# Designing an antibody Fv against Toxin Y4kP

Target, Toxin Y4kP: MKLRWTKRALAEIDAIFAYVSTDSPTAAERLALLIETKVQSLLDHPNLGRPGRVDGTREFVVTGTPYILPYRVRNGRVEILAVLHASQQWPDQL

Starting Fv, with heavy (HC) and light (LC) chains each numbered sequentially: VH: EVQLVESGGGLVQPGKSLKLSCEASGFDLEDYGMHWVRQAPGRGLESVAYISLSGRFIKYADAVKGRFTVSRDNAKNLLFLQMNILKSEDTAMYYCARASGGLAYWGQGTMVTVSS VL: DIQMTQSPSSLPASLGDRVTINCQASQDISDDLNWYQQKPGKAPKLLIYYANNLEDGVPSRFSGSGSGRDSSFTISSLESEDIGSYYCQQGFDQPFTFGPGTKLEIK

Co-folded model of the target and the binder:
């Protein structure tokens, strides 16, 4: 199983890292470590996330962070569709 | 099939160095973070080191900081543990394991004995 | 580092018994806790991940529960092949840390 980040998800994660790094480079580094480490759980356990609010998707809670990763599994890949903050309103589409 | 095979263990004197290797097969090492975990004879499991898939993030147990160095060669599917200034309390079976939600894949281990 | 404890350290039990092992973390780890079985001379085997998910090929008599600081692992009816040592492990933060282990023995 391979991991893929969509263009949207990459843009969102880059923006989050840039924003956090402005306040605390140490916090940005810790966030990057947590996301990188924990998202790999989906490669061995692709159904670990809960059923998503958008049909055909699942949602992975990154424990230790406020972030949730909507994702889908297809063609031997785990595709990260977005990076959403737990307190944020969910988008209409992914 | 996913396999991990450790090598490089042996008998060494205190204060000496030893380098362990872990050869990965059945998957691309570049896609996964990796762990070294050890177990002293008759004792429990102890994390030793973690290295992220890119090598960007590295974490060590307090007992080995400054003495051990984890590294990876993704092109060769190899993980390494350089162990310097070995102590008798480093005597253990050393396992490599693939980082994921849990550690689902482990090698068979390689034994390191540090004795005068 | 997050400290992990387990109880009991040694657990003599009879075949068919319901067996429970408890695990505590030094801080809230949510559900990011795993359970392993280790047979003598073998590498550990993952049984339970994220507190209550059964690894593929693991018998349904094994289960896990818990969140926060407290977790438990249960064997509903002990079989002879279940003898070995059991470890909890937090995956919440690096470095991962293990409980000290529980040795399960037939009485």
């Amino acid at each position: 199983m391979k991991l893929r980040w969509t263009k949207r998800a990459l843009a969102e994660i880059d923006a989050i890292f840039a924003y956090v790094s402005t306040d605390s480079p140490t916090a940005a580094e810790r966030l990057a470590l947590l996301i990188e480490t924990k998202v790999q759980s989906l490669l061995d356990h692709p159904n670990l996330g809960r059923p998503g609010r958008v049909d055909g998707t699942r949602e992975f809670v990154v424990t230790g962070t406020p972030y949730i990763l909507p994702y889908r599994v297809r063609n031997g890949r785990v595709e990260i569709l977005a990076v959403l903050h737990a307190s944020q309103q969910w988008p209409d589409q992914l | 099939e996913v396999q991990l095979v450790e090598s490089g263990g042996g008998l060494v004197q205190p204060g000496k160095s030893l380098k362990l290797s872990c050869e990965a097969s059945g998957f691309d090492l570049e896609d996964y973070g990796m762990h070294w975990v050890r177990q002293a004879p008759g004792r429990g499991l102890e994390s030793v080191a973690y290295i992220s898939l890119s090598g960007r993030f590295i974490k060590y147990a307090d007992a080995v900081k400054g003495r051990f160095t984890v590294s990876r060669d993704n092109a060769k599917n190899l993980l390494f543990l350089q162990m310097n200034i070995l102590k008798s309390e480093d005597t253990a079976m050393y396992y490599c394991a693939r980082a994921s939600g849990g550690l689902a894949y482990w090698g068979q281990g390689t034994m390191v004995t540090v004795s005068s | 580092d997050i400290q992990m404890t387990q109880s009991p350290s040694s657990l003599p039990a009879s075949l068919g018994d319901r067996v429970t092992i408890n695990c505590q973390a030094s801080q809230d780890i949510s559900d990011d806790l795993n359970w392993y079985q280790q047979k003598p001379g073998k590498a550990p085997k993952l049984l339970i991940y994220y507190a209550n998910n059964l690894e593929d090929g693991v018998p349904s008599r094994f289960s896990g529960s818990g969140s926060g600081r407290d977790s438990s692992f249960t064997i509903s009816s002990l079989e002879s092949e279940d003898i070995g040592s059991y470890y909890c492990q937090q995956g919440f933060d690096q470095p991962f840390t293990f409980g000290p282990g529980t040795k399960l023995e037939i009485k």

All structures and binding effects here are model predictions, not experimental findings.

## Candidate 1

Problem: Do HC Y32T, F57H and R98H strengthen or weaken the complex?

Solution: They are predicted to weaken it. HC H98 gives up the salt bridge to target D44, and HC H57 covers target A32 and L33 but no longer E29 or E36. HC T32 trades packing on target L43 for a hydrogen bond to Q40. Any of these losses could contribute.

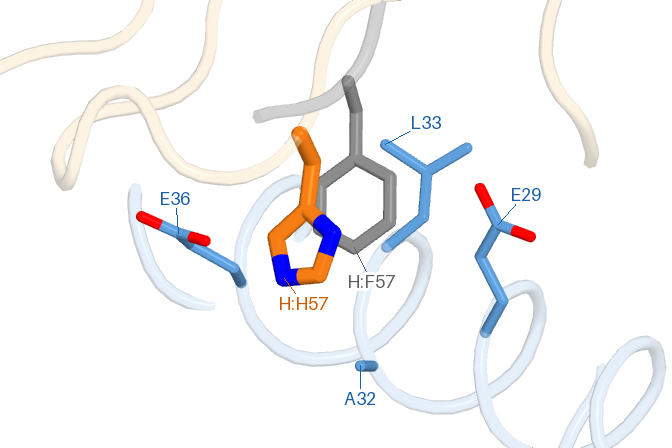
HC F57H beside target E29, A32, L33 and E36, with the old side chain gray, the new one orange and target residues blue. Here and below, any dashes link polar atoms that lie close in one sampled model; only those that persist from model to model count as bonds in the text.

## Candidate 2

Problem: Should HC D28E with LC Y49T be considered a gain-of-binding variant?

Solution: No, predicted binding falls sharply. In the template, the best design so far, HC D28 pairs with target K2, while framework residue LC Y49 rests against target H45 and L48. The candidate cannot be placed reliably on the target, so the cause is unclear.

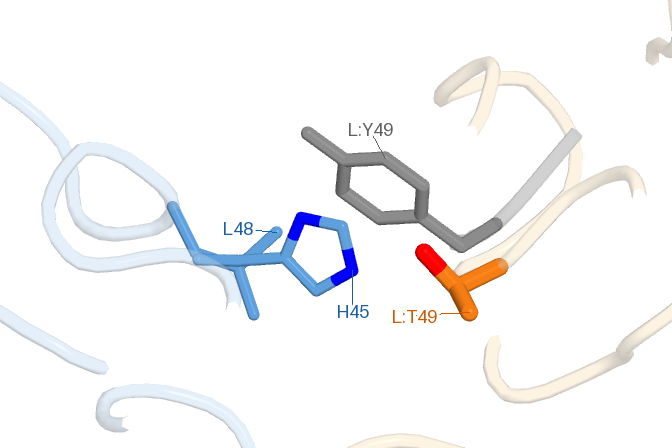
LC Y49T with target H45 and L48.

## Candidate 3

Problem: Do HC Y50W, HC S54N and LC F92W make the binder less effective?

Solution: Yes, it is predicted to be less effective. HC W50 replaces a hydrogen bond to target T37 with packing on L33. LC W92 still covers target T63 and G64 but loses the backbone bond to K38, while HC 54 remains peripheral. The larger rings may disturb polar contacts.

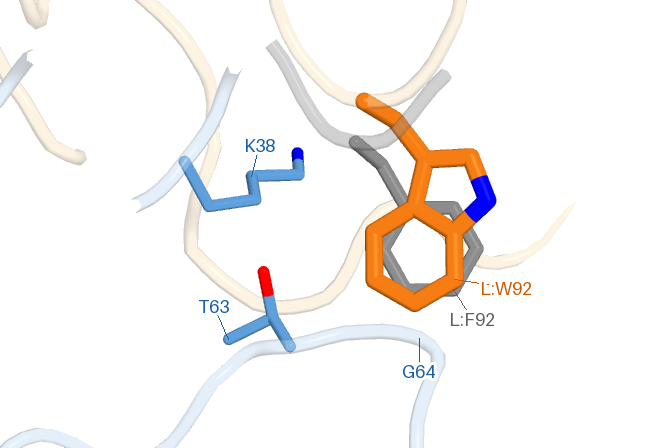
LC F92W with target K38, T63 and G64.

## Candidate 4

Problem: How do HC L53H and LC D32E alter recognition of the target?

Solution: Predicted recognition improves, and this becomes the template. In CDR-H2, HC H53 adds a hydrogen bond to target E36 that leucine's side chain cannot make. In CDR-L1, the longer LC E32 keeps the salt bridge to target K38 and hydrogen bond to T63, and now also packs against T63. Elsewhere, HC D31 gains a backbone bond to target Q40, and LC Y50 a hydrogen bond to target S41. Either swap could be responsible.

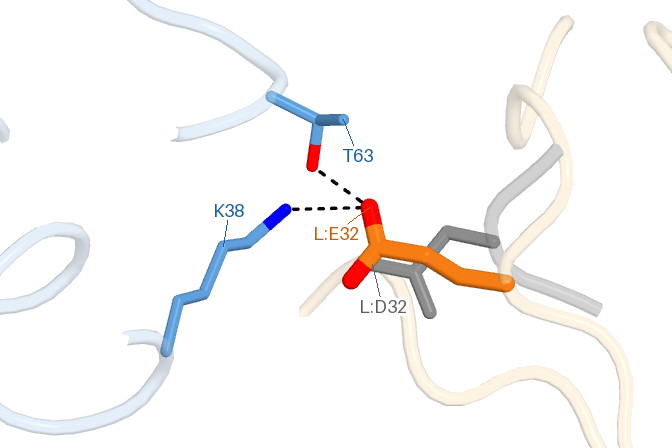
LC D32E with target K38 and T63.

## Candidate 5

Problem: Do HC G33D, HC G55S and LC D93E strengthen or weaken the complex?

Solution: They strengthen the modelled complex, and all three join the template. In CDR-H1, HC D33 keeps the backbone bond to target Q40 and adds packing against E36 and Q40, despite sharing E36's negative charge. HC S55 makes no lasting contact, and LC E93 drops the salt bridge to target R30. The added packing may outweigh these costs, but no swap is tested alone.

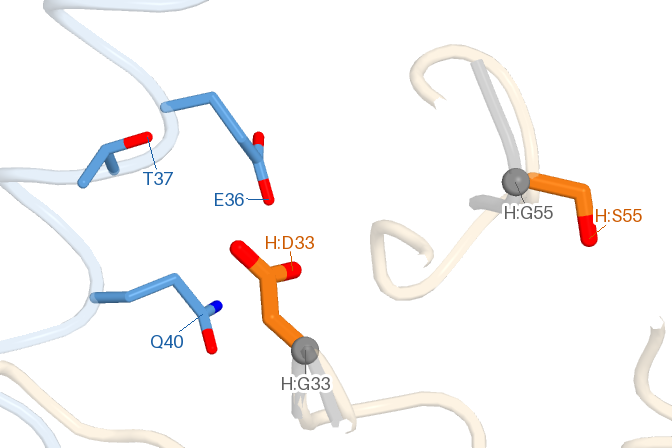
HC G33D and G55S with target E36, T37 and Q40.

## Candidate 6

Problem: Should HC G101T be considered a gain-of-binding variant?

Solution: No, it is predicted to lose binding. This CDR-H3 position exchanges a backbone bond to target S41 for a hydrogen bond to H45, and LC Y50 also lets go of target S41. A branched side chain probably crowds a spot that suits glycine.

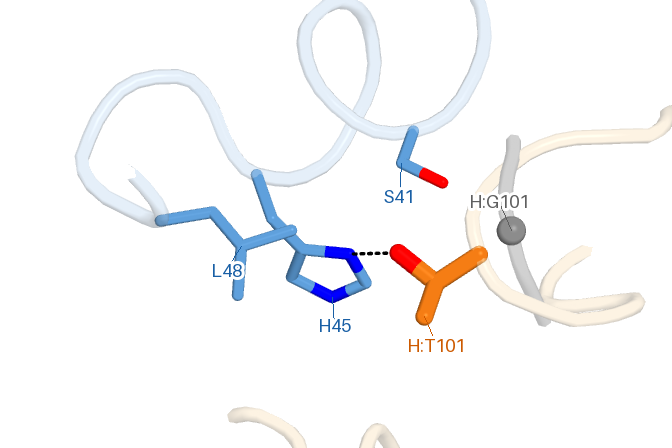
HC G101T with target S41, H45 and L48.

## Candidate 7

Problem: Does HC Y32R render the binder less effective?

Solution: No, predicted binding is about equal, and the template stays. Arginine preserves packing on target L43 and trades a hydrogen bond to M1's backbone for a salt bridge with D44. Gain and loss appear to cancel.

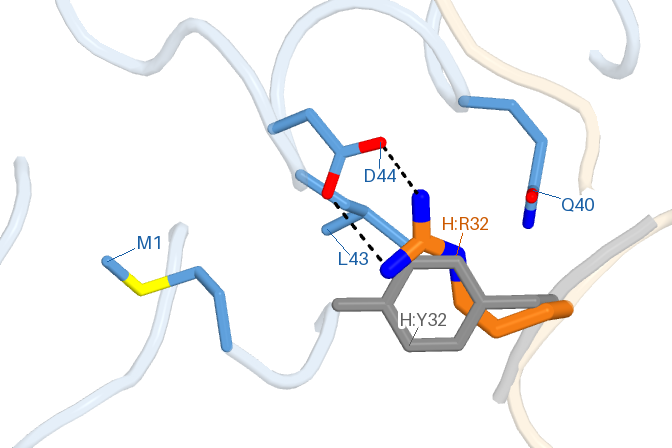
HC Y32R with target M1, Q40, L43 and D44.

## Candidate 8

Problem: How does LC L33V alter recognition of the target?

Solution: Computed recognition is essentially unchanged, and the swap is not kept. Neither leucine nor valine at this CDR-L1 position steadily touches the target, which likely explains the tolerance.

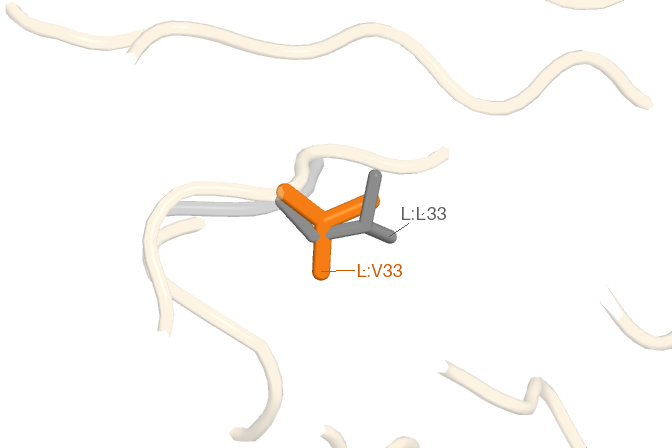
LC L33V, with no target residue near enough to draw.

## Candidate 9

Problem: Do HC H53R and F57L strengthen or weaken the complex?

Solution: They greatly weaken the predicted complex. HC R53 gains a salt bridge to target E36, but HC L57 only grazes target T37, whereas phenylalanine lies across E29, A32, L33 and E36. HC R56 also loses its salt bridge to target E29. Removing the broad ring from this helix is a plausible cause, though arginine may contribute.

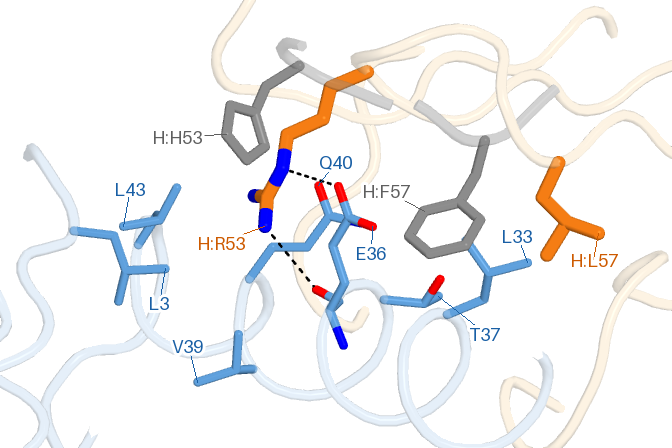
HC F57L and H53R with target residues including L33, E36, T37 and Q40.

## Candidate 10

Problem: Do HC F57N, HC R98K and LC Y50L make a gain-of-binding variant?

Solution: No, the predicted loss is large. The swaps alter HC F57's helix packing, HC R98's salt bridge to target D44 and LC Y50's contacts with target S41 and L48. No dependable structure emerges to show which matters most.

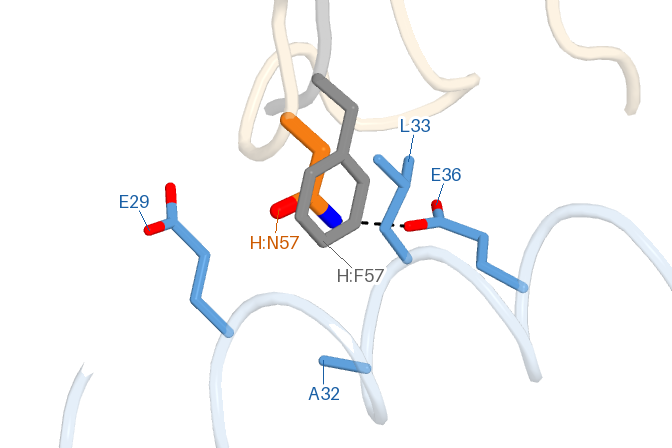
HC F57N with target E29, A32, L33 and E36.

## Candidate 11

Problem: Do HC G101T and LC F96I render the binder less effective?

Solution: Yes, weaker binding is expected. HC T101 reaches target S41 and H45, but LC Y50 again loses its hydrogen bond to target S41. In CDR-L3, LC I96 lacks phenylalanine's contact with target T37. Since HC G101T is unfavorable alone, isoleucine's share is uncertain.

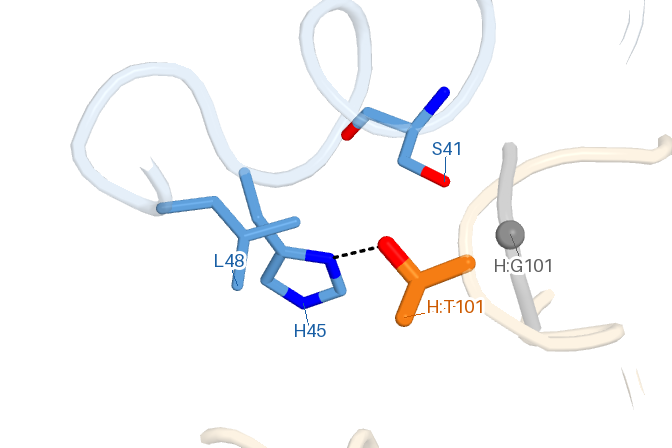
HC G101T beside target S41, H45 and L48.

## Candidate 12

Problem: How do HC D33A and S100D alter recognition of the target?

Solution: Predicted recognition worsens greatly. HC S100 hydrogen-bonds to the backbone of target Q40, S41 and D44; aspartate loses those bonds and puts a negative charge beside D44. HC A33 still holds target Q40 but leaves E36. Repulsion from target D44 is a likely factor, though the two swaps cannot be separated.

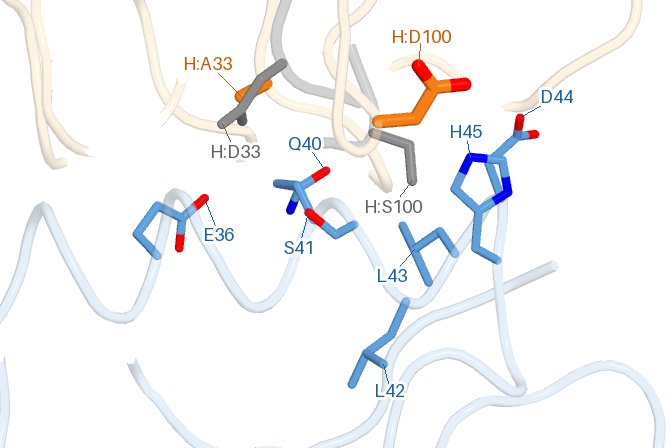
HC S100D and D33A with target E36 and Q40 through H45.

## Candidate 13

Problem: Do HC F57V, HC S100L and LC Y49Q strengthen or weaken the complex?

Solution: They are predicted to weaken it severely. They remove one ring from the helix around target L33, another from target H45 and L48, and serine's hydroxyl near target D44. Without a trustworthy structure, the new contacts are unknown.

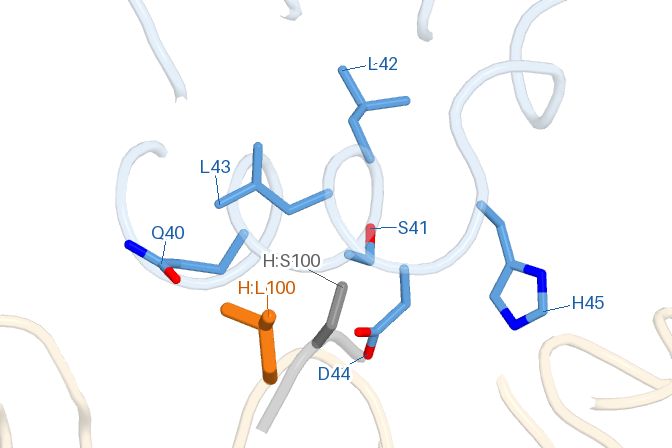
HC S100L with target Q40 through H45.

## Candidate 14

Problem: Do HC Y32V, HC Y50F and LC E93D make a gain-of-binding variant?

Solution: No, computed binding falls. HC V32 loses tyrosine's contacts with target M1 and L43, HC F50 shifts from target L33 to T37, and LC D93 regains the salt bridge to target R30. Valine, like threonine earlier, may be too short to reach target L43 as tyrosine and arginine do, though neither short residue is tested alone.

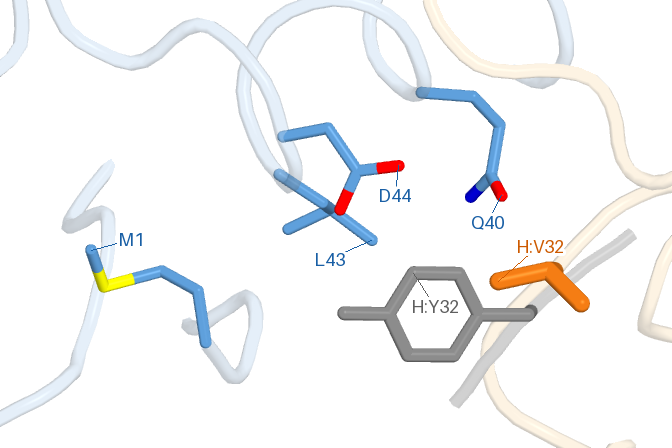
HC Y32V with target M1, Q40, L43 and D44.

## Candidate 15

Problem: Does HC A99G render the binder less effective?

Solution: No, it is predicted to be more effective, and the swap is kept. HC 99 hardly meets the target in either form, but its CDR-H3 neighbors change partners. HC S100 moves its hydrogen bonding from the backbone of target Q40, S41 and D44 to that of T37, and packs against Q40. HC G101 adds a backbone bond to target H45. Glycine's flexibility probably lets the loop settle better.

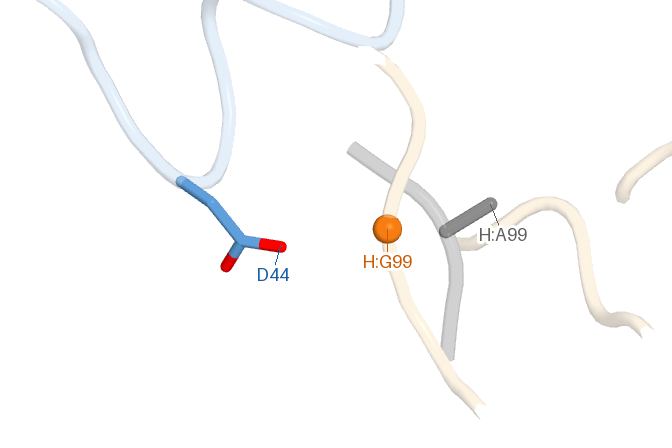
HC A99G with target D44.

## What the target wants

The best design is candidate 15, carrying HC G33D, L53H, G55S and A99G with LC D32E and D93E. It is predicted to bind far better than the starting Fv.

Final sequence: VH: EVQLVESGGGLVQPGKSLKLSCEASGFDLEDYDMHWVRQAPGRGLESVAYISHSSRFIKYADAVKGRFTVSRDNAKNLLFLQMNILKSEDTAMYYCARGSGGLAYWGQGTMVTVSS VL: DIQMTQSPSSLPASLGDRVTINCQASQDISDELNWYQQKPGKAPKLLIYYANNLEDGVPSRFSGSGSGRDSSFTISSLESEDIGSYYCQQGFEQPFTFGPGTKLEIK

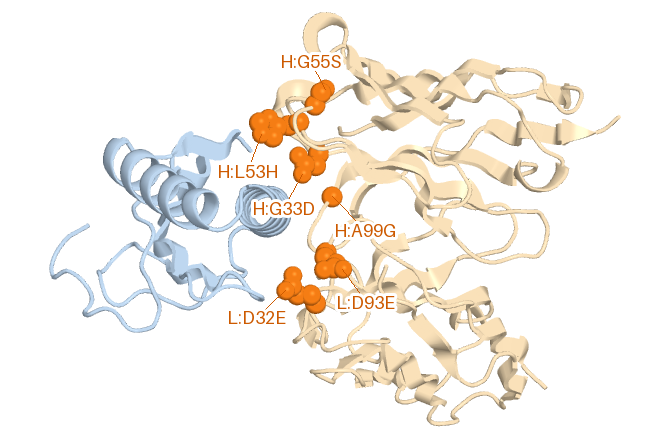
The final complex, with the target pale blue, the binder pale orange and side chains that differ from the start as orange spheres.

The predictions favor aromatic cover: HC F57 on target A32, L33 and E36, LC Y49 and Y50 around target L48, and LC F92 on target T63 and G64. At HC 32, tyrosine or arginine is long enough to reach target L43. Every candidate replacing HC F57 fares worse, although each carries other swaps.

They also favor complementary charges: HC D28 and D31 for target K2, LC E32 for target K38, HC R56 for target E29 and HC R98 for target D44. LC E93 pairs with target R30 in the final model, but that bridge comes and goes without tracking the outcome.

In CDR-H3, the predictions prefer small residues, with glycine, serine and glycine at HC 99 to 101. They argue against threonine at HC 101 and, less directly, against an acidic or bulky residue at HC 100 or shrinking the interface's aromatic side chains.